Mutation log: a minibinder against a phage head closure protein

The target is a phage head closure protein from Ileibacterium valens, and the sequence used here may be only one domain of it. In tailed phages, proteins of this family help close the DNA-filled head and connect it to the tail. Everything said here about structure or binding comes from computer prediction; nothing was measured in a laboratory.

Target sequence: MEIALLNQRILIQLRTAFTDELGNHGSTWEDYYSCAATISNESGAPNQTAGIYENPAEIAFTIRYCKAALGIDPMLHRVVFNNQNYQILTVDHQSYKGDWIKISCKKEPA

Starting binder, a minibinder of 92 residues: GPPTPAEEAARLSPEQRERLERNLRALLDFARKEPSEDDSEEVVAFKRKYKKPLRKFEALDGDAIIEALLGPKGGPELRAAYIEFNYLRNLQ

Co-folded model of the target and the binder:
């Protein structure tokens, strides 16, 4: 039985860059869009080629179709939920035909 | 401390890097073309807004454009354009 968590609040963040007062460059996260999401477990097929185990997707966040969501990029954005950071692997705009967007993620290391 | 733009670019897999570079090239090609009669008002506004500011990125190779995207100087403008480009191409 797959369990889905309805109406959960998530925060989507955007990677940005800064220069400190010494001229050093770094990267950080700024708030991009906060919204309600349906949260579901994601079934990922492990890649076991050469004995290496890969489990790419763990969790999905399904959100309303909107302008902010259409701009999300897997390499520029991340999701924050329940004090956990999630790396975005894919963003599916097509399966739900303008109603929903599904963001498939894996948990970032602590 | 937080990772640098070069360190973040180096963490990308070869497949992720190729996809990102391809998408950034598509952005630059899209932004530099003159508006056409078939372009929506949003597309016309995008091309007018970004044609000049994005010219400085056209000569960068794959690693350099990714580092520019993630970096502090040109990056905010390139990131904003890329996000808006994603919006425009993903409209239903």
């Amino acid at each position: 039985m797959e369990i889905a968590l309805l109406n959960q609040r998530i925060l989507i963040q955007l990677r940005t860059a800064f220069t400190d007062e010494l001229g050093n460059h770094g990267s950080t996260w700024e708030d991009y869009y906060s919204c309600a999401a349906t949260i579901s477990n994601e079934s990922g097929a492990p890649n076991q080629t050469a004995g290496i185990y890969e489990n790419p997707a763990e969790i999905a966040f399904t959100i309303r179709y909107c302008k902010a969501a259409l701009g999300i990029d897997p390499m520029l954005h991340r999701v924050v939920f329940n004090n956990q950071n999630y790396q975005i692997l894919t963003v599916d705009h097509q399966s739900y035909k303008g109603d929903w967007i599904k963001i498939s993620c894996k948990k970032e290391p602590a | 401390g937080p990772p640098t733009p070069a360190e973040e670019a180096a963490r990308l897999s070869p497949e992720q890097r190729e996809r990102l570079e391809r998408n950034l090239r598509a952005l630059l090609d899209f932004a530099r073309k003159e508006p056409s009669e078939d372009d929506s008002e949003e597309v016309v506004a995008f091309k007018r807004k970004y044609k000049k500011p994005l010219r400085k990125f056209e000569a960068l190779d794959g690693d350099a454009i990714i580092e520019a995207l993630l970096g502090p100087k040109g990056g905010p403008e390139l990131r904003a354009a890329y996000i808006e480009f994603n919006y425009l191409r993903n409209l239903q």

The site on the target is mixed in character. One side is made of strands, with L14, R15, T16, A17, F18 and T19 beside H25, G26 and S27, and with Y32 and H77 close by. The other side is the end of a helix, K67, L70 and G71, which runs into a loop holding I72, D73, M75 and L76. Greasy patches therefore sit next to positive charges (R15, K67), a negative one (D73) and exposed backbone.

In the starting model, the binder's helix 5 covered the middle of this site through R79, Y82, I83, N86, Y87 and N90. Its N-terminal loop (P2, P3) ran along F18 and S27, E8 reached R15, L20 and L69 met M75 and L76, and P72 lay on A17 and H25. Each trial was compared with the parent sequence, meaning the best design at that point, and a mutation was carried forward only if it improved on that parent.

Trial 1 was R79→E, in the middle of helix 5. It gave a predicted loss, and the parent sequence stayed as it was. The binder's arginine had hydrogen-bonded to the backbone of the target's R15 and lain against T16 and L76. The glutamate touched only L14, and contacts from P2 to F18 and from P3 to S27 disappeared as well. The likely reason is the lost hydrogen bond, which the shorter, negatively charged side chain did not replace.

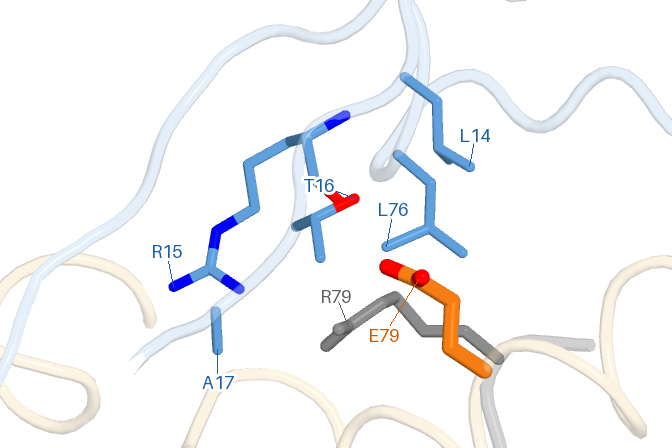
Close-up of R79→E, with the old side chain in gray, the new one in orange and target residues L14, R15, T16, A17 and L76 in blue. Throughout, dashed lines are the polar contacts of just the one model drawn; the text goes by what most predictions agree on, which may be fewer bonds.

Trial 2 was E8→V/L78→F, one mutation in helix 1 and one in helix 5. The pair brought a predicted gain, and both were carried forward. E8 had formed a salt bridge with the target's R15 and a hydrogen bond to S27; V8 kept only a greasy contact with R15. Position 78 had no steady contact with the target before or after. The contacts do not explain the gain, and the two mutations were not separated, so neither can be credited.

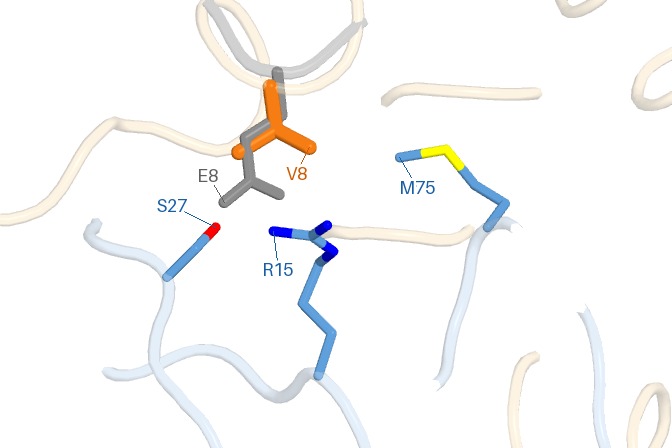
Close-up of E8→V, with target residues R15, S27 and M75.

Trial 3 was Y87→F, near the end of helix 5. The result was a large predicted loss. Y87 had rested on the target's K67 and L70, while the phenylalanine variant gave no complex that could be trusted. The mutation keeps the aromatic ring and removes only the hydroxyl, so the polar end of the tyrosine probably matters here.

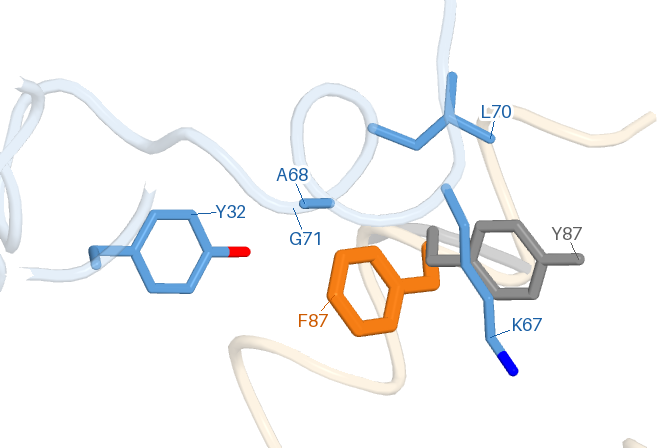
Close-up of Y87→F, with target residues Y32, K67, A68, L70 and G71.

Trial 4 was R79→F, and it too led to a large predicted loss. In this parent the arginine hydrogen-bonded to the backbone of R15 and to T16, and also lay against L76. With phenylalanine the model no longer settled on a reliable arrangement. An aromatic side chain can cover L76 but cannot make those hydrogen bonds, which is the probable cause.

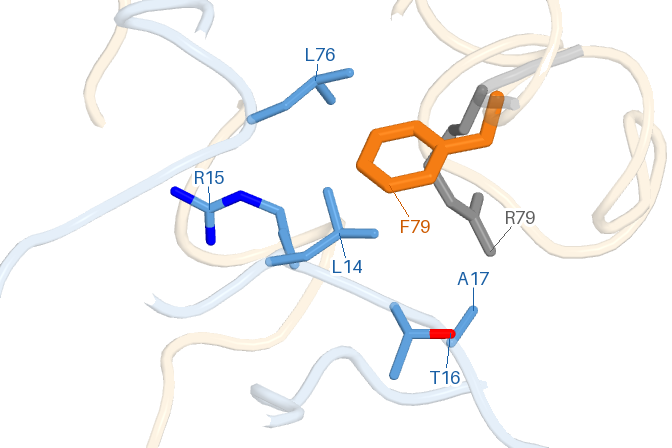
Close-up of R79→F, laid onto the earlier design's pose, with target residues L14, R15, T16, A17 and L76.

Trial 5 was P3→S, in the N-terminal loop. A predicted loss followed. The backbone pairing between position 3 and the target's S27 survived, but the neighbouring P5 lost its contact with G26. Proline is stiffer than serine, so the loop may have become less well held.

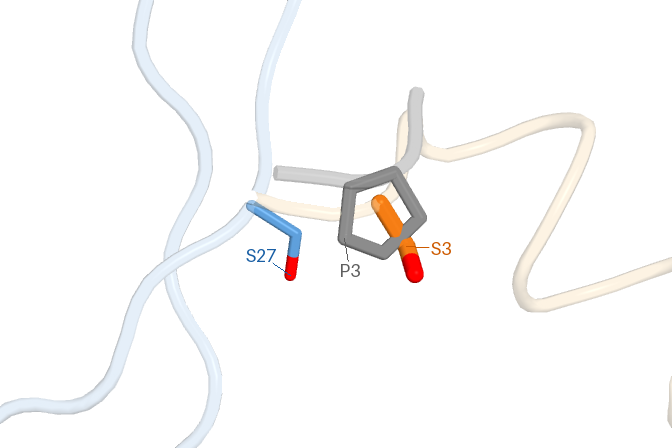
Close-up of P3→S, with target residue S27.

Trial 6 was A59→S, in a loop away from the interface. It produced a predicted gain, and S59 joined the parent sequence. Neither side chain had steady contact with the target. The one change seen was elsewhere, where the binder's Q16 now lay against M75. That is too little to explain the result with confidence.

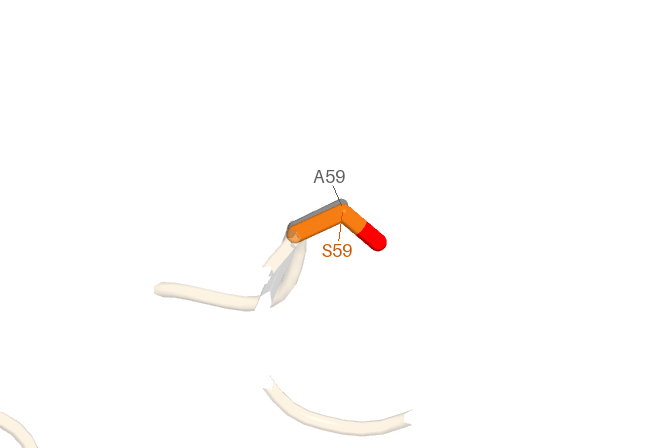
Close-up of A59→S, where no target residue is close enough to be drawn.

Trial 7 was N86→Q, in helix 5. The prediction was a large loss. N86 had hydrogen-bonded to the backbone of the target's G71 and sat against that glycine. The glutamine still touched G71, but its hydrogen bond went to D73 instead. Both side chains carry the same amide group, so the extra length of glutamine is the likely problem.

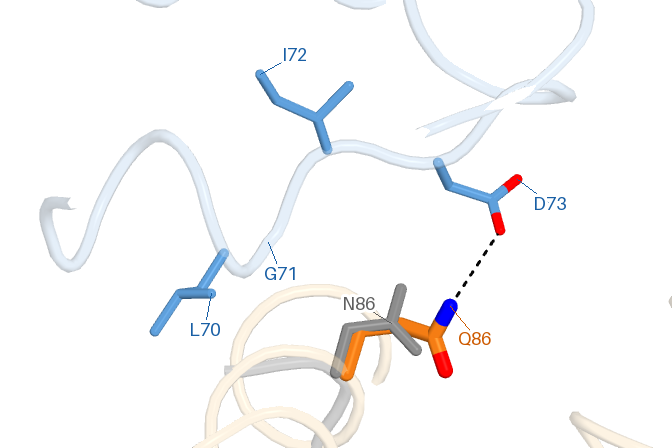
Close-up of N86→Q, with target residues L70, G71, I72 and D73.

Trial 8 was E42→R, in helix 3. This was a large predicted loss. E42 had only grazed the target's K67, and R42 had no steady contact at all. Q16 also came away from M75, and R79 lost its hydrogen bonds to R15 and T16. Placing a positive charge near a lysine is unfavourable, which may be why the interface shifted.

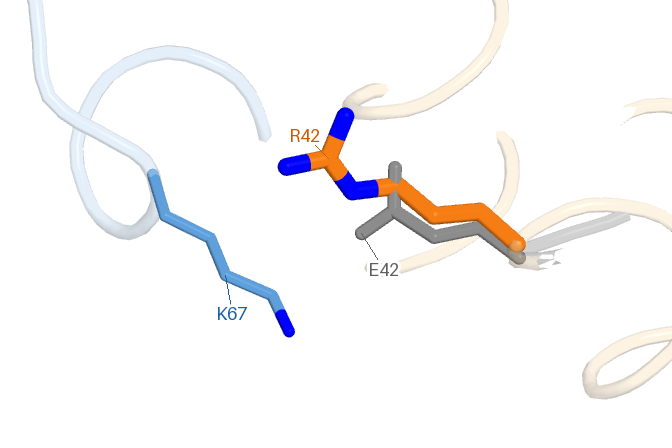
Close-up of E42→R, with target residue K67.

Trial 9 was P72→D, in the loop before helix 5. The prediction was essentially level with the parent sequence, which was kept. P72 had lain on the target's A17 and H25. The aspartate touched A17 and F18 and added hydrogen bonds to T19, both to its side chain and to its backbone. The new polar contacts seem to have roughly paid for the lost greasy ones.

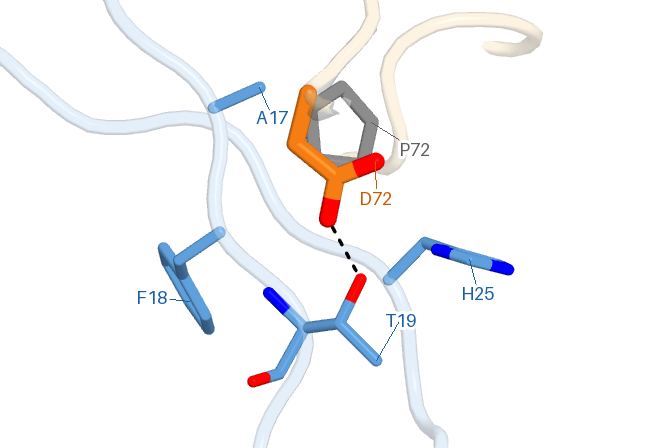
Close-up of P72→D, with target residues A17, F18, T19 and H25.

Trial 10 was P3→R, which brought a large predicted loss. The backbone pairing with the target's S27 held, but a further backbone hydrogen bond from position 3 to S27 was lost, as was P5's contact with G26. Arginine gives up proline's stiffness and adds bulk and charge, and the model showed no new partner for it.

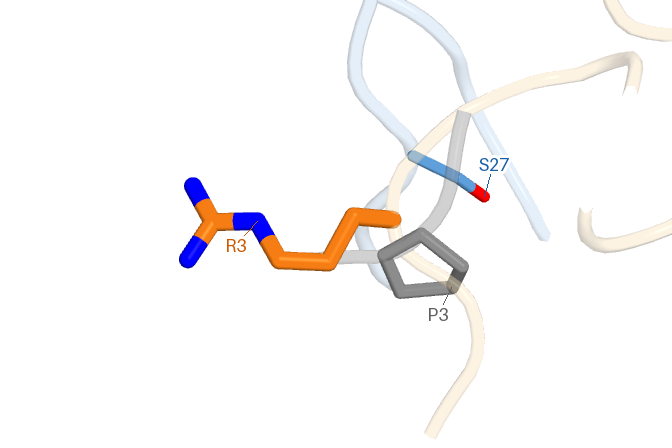
Close-up of P3→R, with target residue S27.

Trial 11 was Y87→K, again a large predicted loss. The tyrosine's contacts with K67 and L70 were gone, and no trustworthy complex was predicted. Lysine has neither ring nor hydroxyl, and its positive charge would face the target's own K67, so repulsion probably added to the damage.

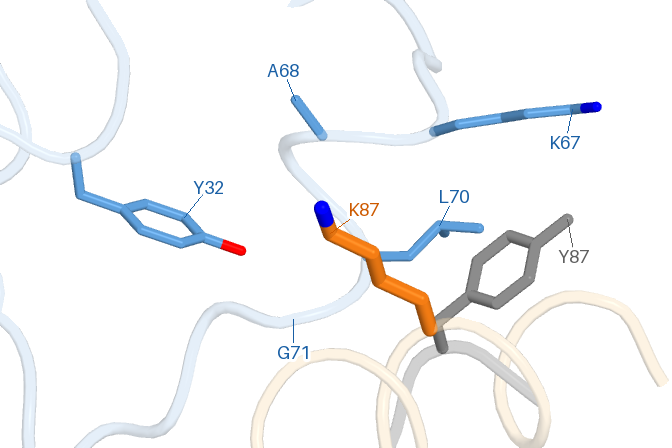
Close-up of Y87→K, with target residues Y32, K67, A68, L70 and G71.

Trial 12 was Y87→S. The outcome was a predicted loss, though not a large one. The serine hydrogen-bonded to the backbone of K67 and still touched L70. However, N86 lost its hydrogen bond to G71, Q16 left M75, and Q92 lost its backbone hydrogen bond to Y65. Serine keeps a hydroxyl but is much smaller than tyrosine, which would fit a partial rescue.

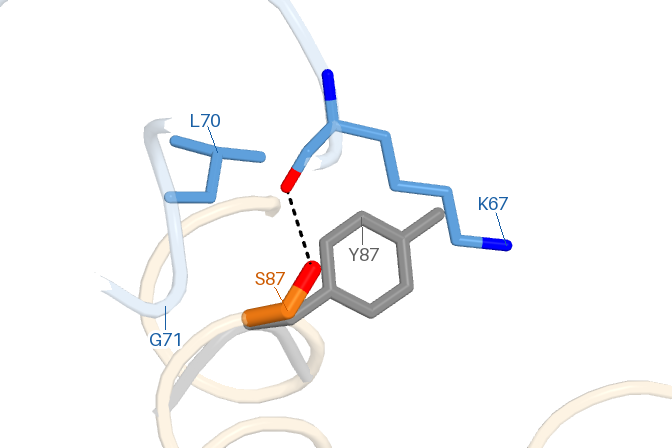
Close-up of Y87→S, with target residues K67, L70 and G71.

Trial 13 was L20→F, in helix 2. It caused a large predicted loss. Both side chains lay against the target's M75, so the direct contact was preserved. Around it, Q16 lost M75 and P3 lost a backbone hydrogen bond to S27. The wider ring was probably too bulky for a spot that leucine filled well.

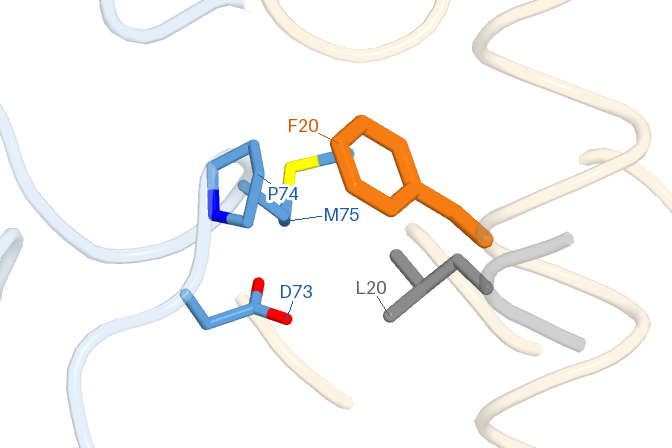
Close-up of L20→F, with target residues D73, P74 and M75.

Trial 14 was P72→S, and the prediction barely moved, so the parent sequence stood. The serine touched A17 and F18 and hydrogen-bonded to T19, in place of proline's contact with A17 and H25. N90 gained a backbone hydrogen bond to Y65 while P3 lost one to S27. A small polar residue appears to be tolerated here, at no clear advantage.

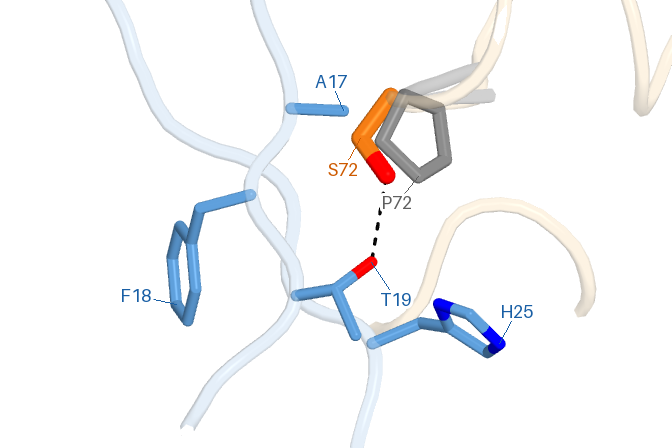
Close-up of P72→S, with target residues A17, F18, T19 and H25.

Trial 15 was V8→E/P72→G, which restored the original residue in helix 1 and changed the loop before helix 5. Together they gave a large predicted loss. E8 regained its salt bridge with R15 and its hydrogen bond to S27, yet G72 only brushed A17, and P3 lost its backbone hydrogen bonds to S27. Glycine has no side chain to cover this surface, but the trial cannot show which mutation did the harm.

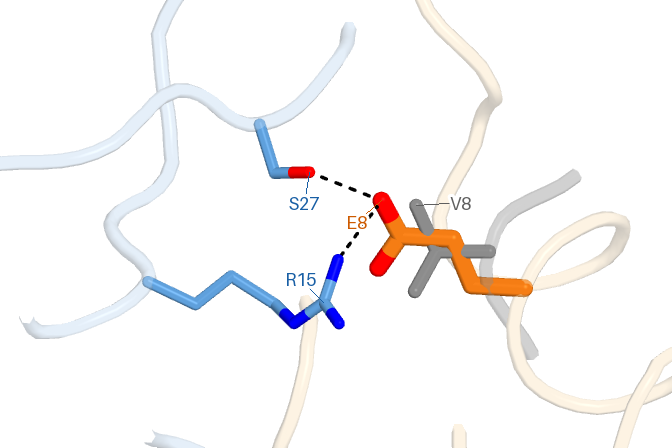
Close-up of V8→E, with target residues R15 and S27.

Trial 16 was L70→F, in helix 4, and it came with a predicted loss. L70 had only light contact with the target's R15, A17 and L76, whereas the phenylalanine pressed on R15 and L76. Meanwhile N86 lost its hydrogen bond to G71, P3 one to S27, and P5 its contact with G26. The larger ring probably gained local contact at the expense of the overall fit.

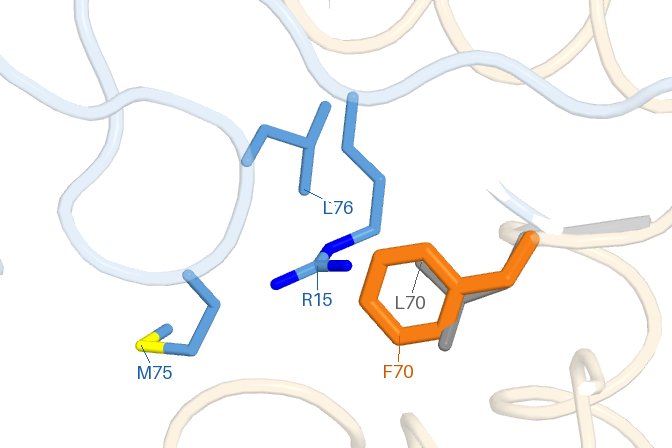
Close-up of L70→F, with target residues R15, M75 and L76.

Trial 17 was P3→Q, for which a loss was predicted. The backbone pairing with S27 remained, but the extra backbone hydrogen bond to S27 went, along with P5's contact with G26 and R79's hydrogen bond to T16. Glutamine is more flexible than proline, and its amide found no partner on the target.

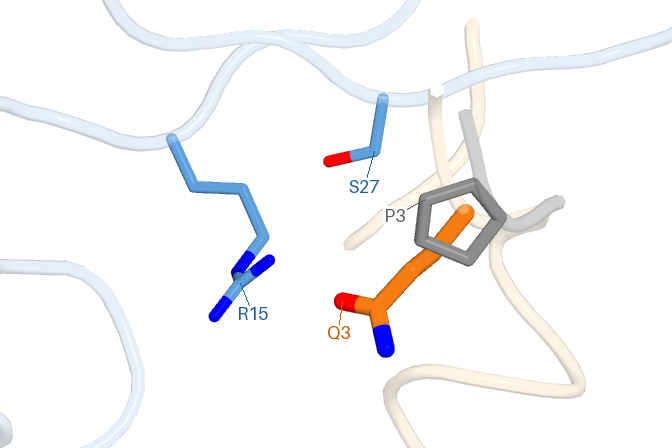
Close-up of P3→Q, with target residues R15 and S27.

Trial 18 was G74→E, at the start of helix 5. A predicted gain resulted, and E74 entered the parent sequence. Neither residue had steady contact with the target, so the contacts offer no explanation. An effect on the binder's own fold is possible, but nothing here demonstrates it.

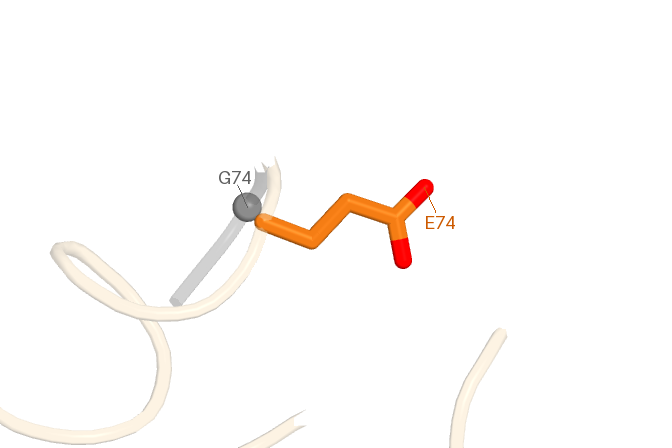
Close-up of G74→E, where no target residue is close enough to be drawn.

Trial 19 was L70→F once more, now in the parent carrying E74. It was again a predicted loss. The phenylalanine made the same closer contact with R15 and L76, and this time no other contact changed. More contact did not mean a better prediction, and the ring's size remains the likeliest reason.

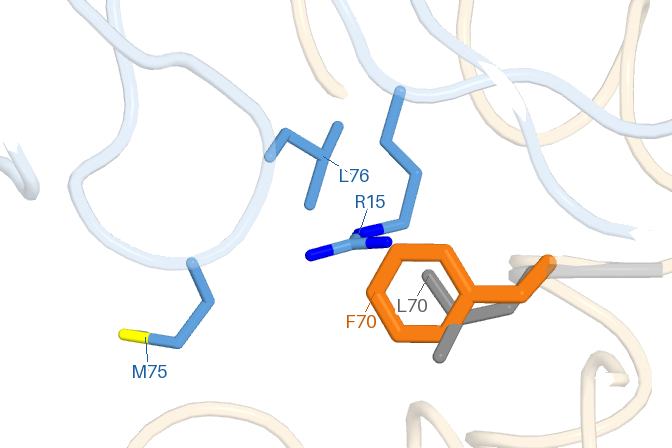
Close-up of L70→F in the parent with E74, with target residues R15, M75 and L76.

The overall best was therefore the parent from trial 18, which differs from the start by E8→V, L78→F, A59→S and G74→E. It stands as a large predicted gain over the starting binder.

Best design: GPPTPAEVAARLSPEQRERLERNLRALLDFARKEPSEDDSEEVVAFKRKYKKPLRKFESLDGDAIIEALLGPKEGPEFRAAYIEFNYLRNLQ

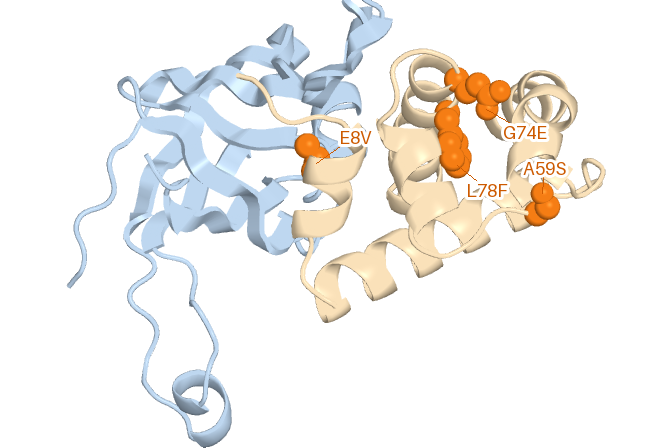
The whole final complex, with the target in pale blue, the binder in pale orange and the side chains that differ from the start as orange spheres.

What the predictions favor is a binder that keeps helix 5 across the centre of the site. Position 79 wants a long side chain able to hydrogen-bond to the backbone of R15, as arginine does; glutamate and phenylalanine both lost out. Position 86 wants the short amide of asparagine against G71, not the longer glutamine. Position 87 wants tyrosine over K67 and L70: removing the hydroxyl was costly, and serine, which has one, lost less than phenylalanine or lysine. Y82, on D73 and L76, and I83, in the greasy pocket of L14, Y32 and H77, also carry contact but were never varied.

At the edges, position 3 favors proline beside S27, since serine, glutamine and arginine all did worse. Position 20 favors leucine on M75, and position 70 favors leucine over phenylalanine. Position 72 is more forgiving, accepting proline, aspartate or serine, while glycine remains uncertain because it was tested only alongside V8→E. Valine at position 8 belongs to the best design, but its own share of the gain is unknown.

What to avoid is extra positive charge near K67, larger rings at positions 20 and 70, and any swap at the centre that gives up a hydrogen bond to the target's backbone. Two of the gains came from residues that do not touch the target, so positions outside the interface are worth testing too.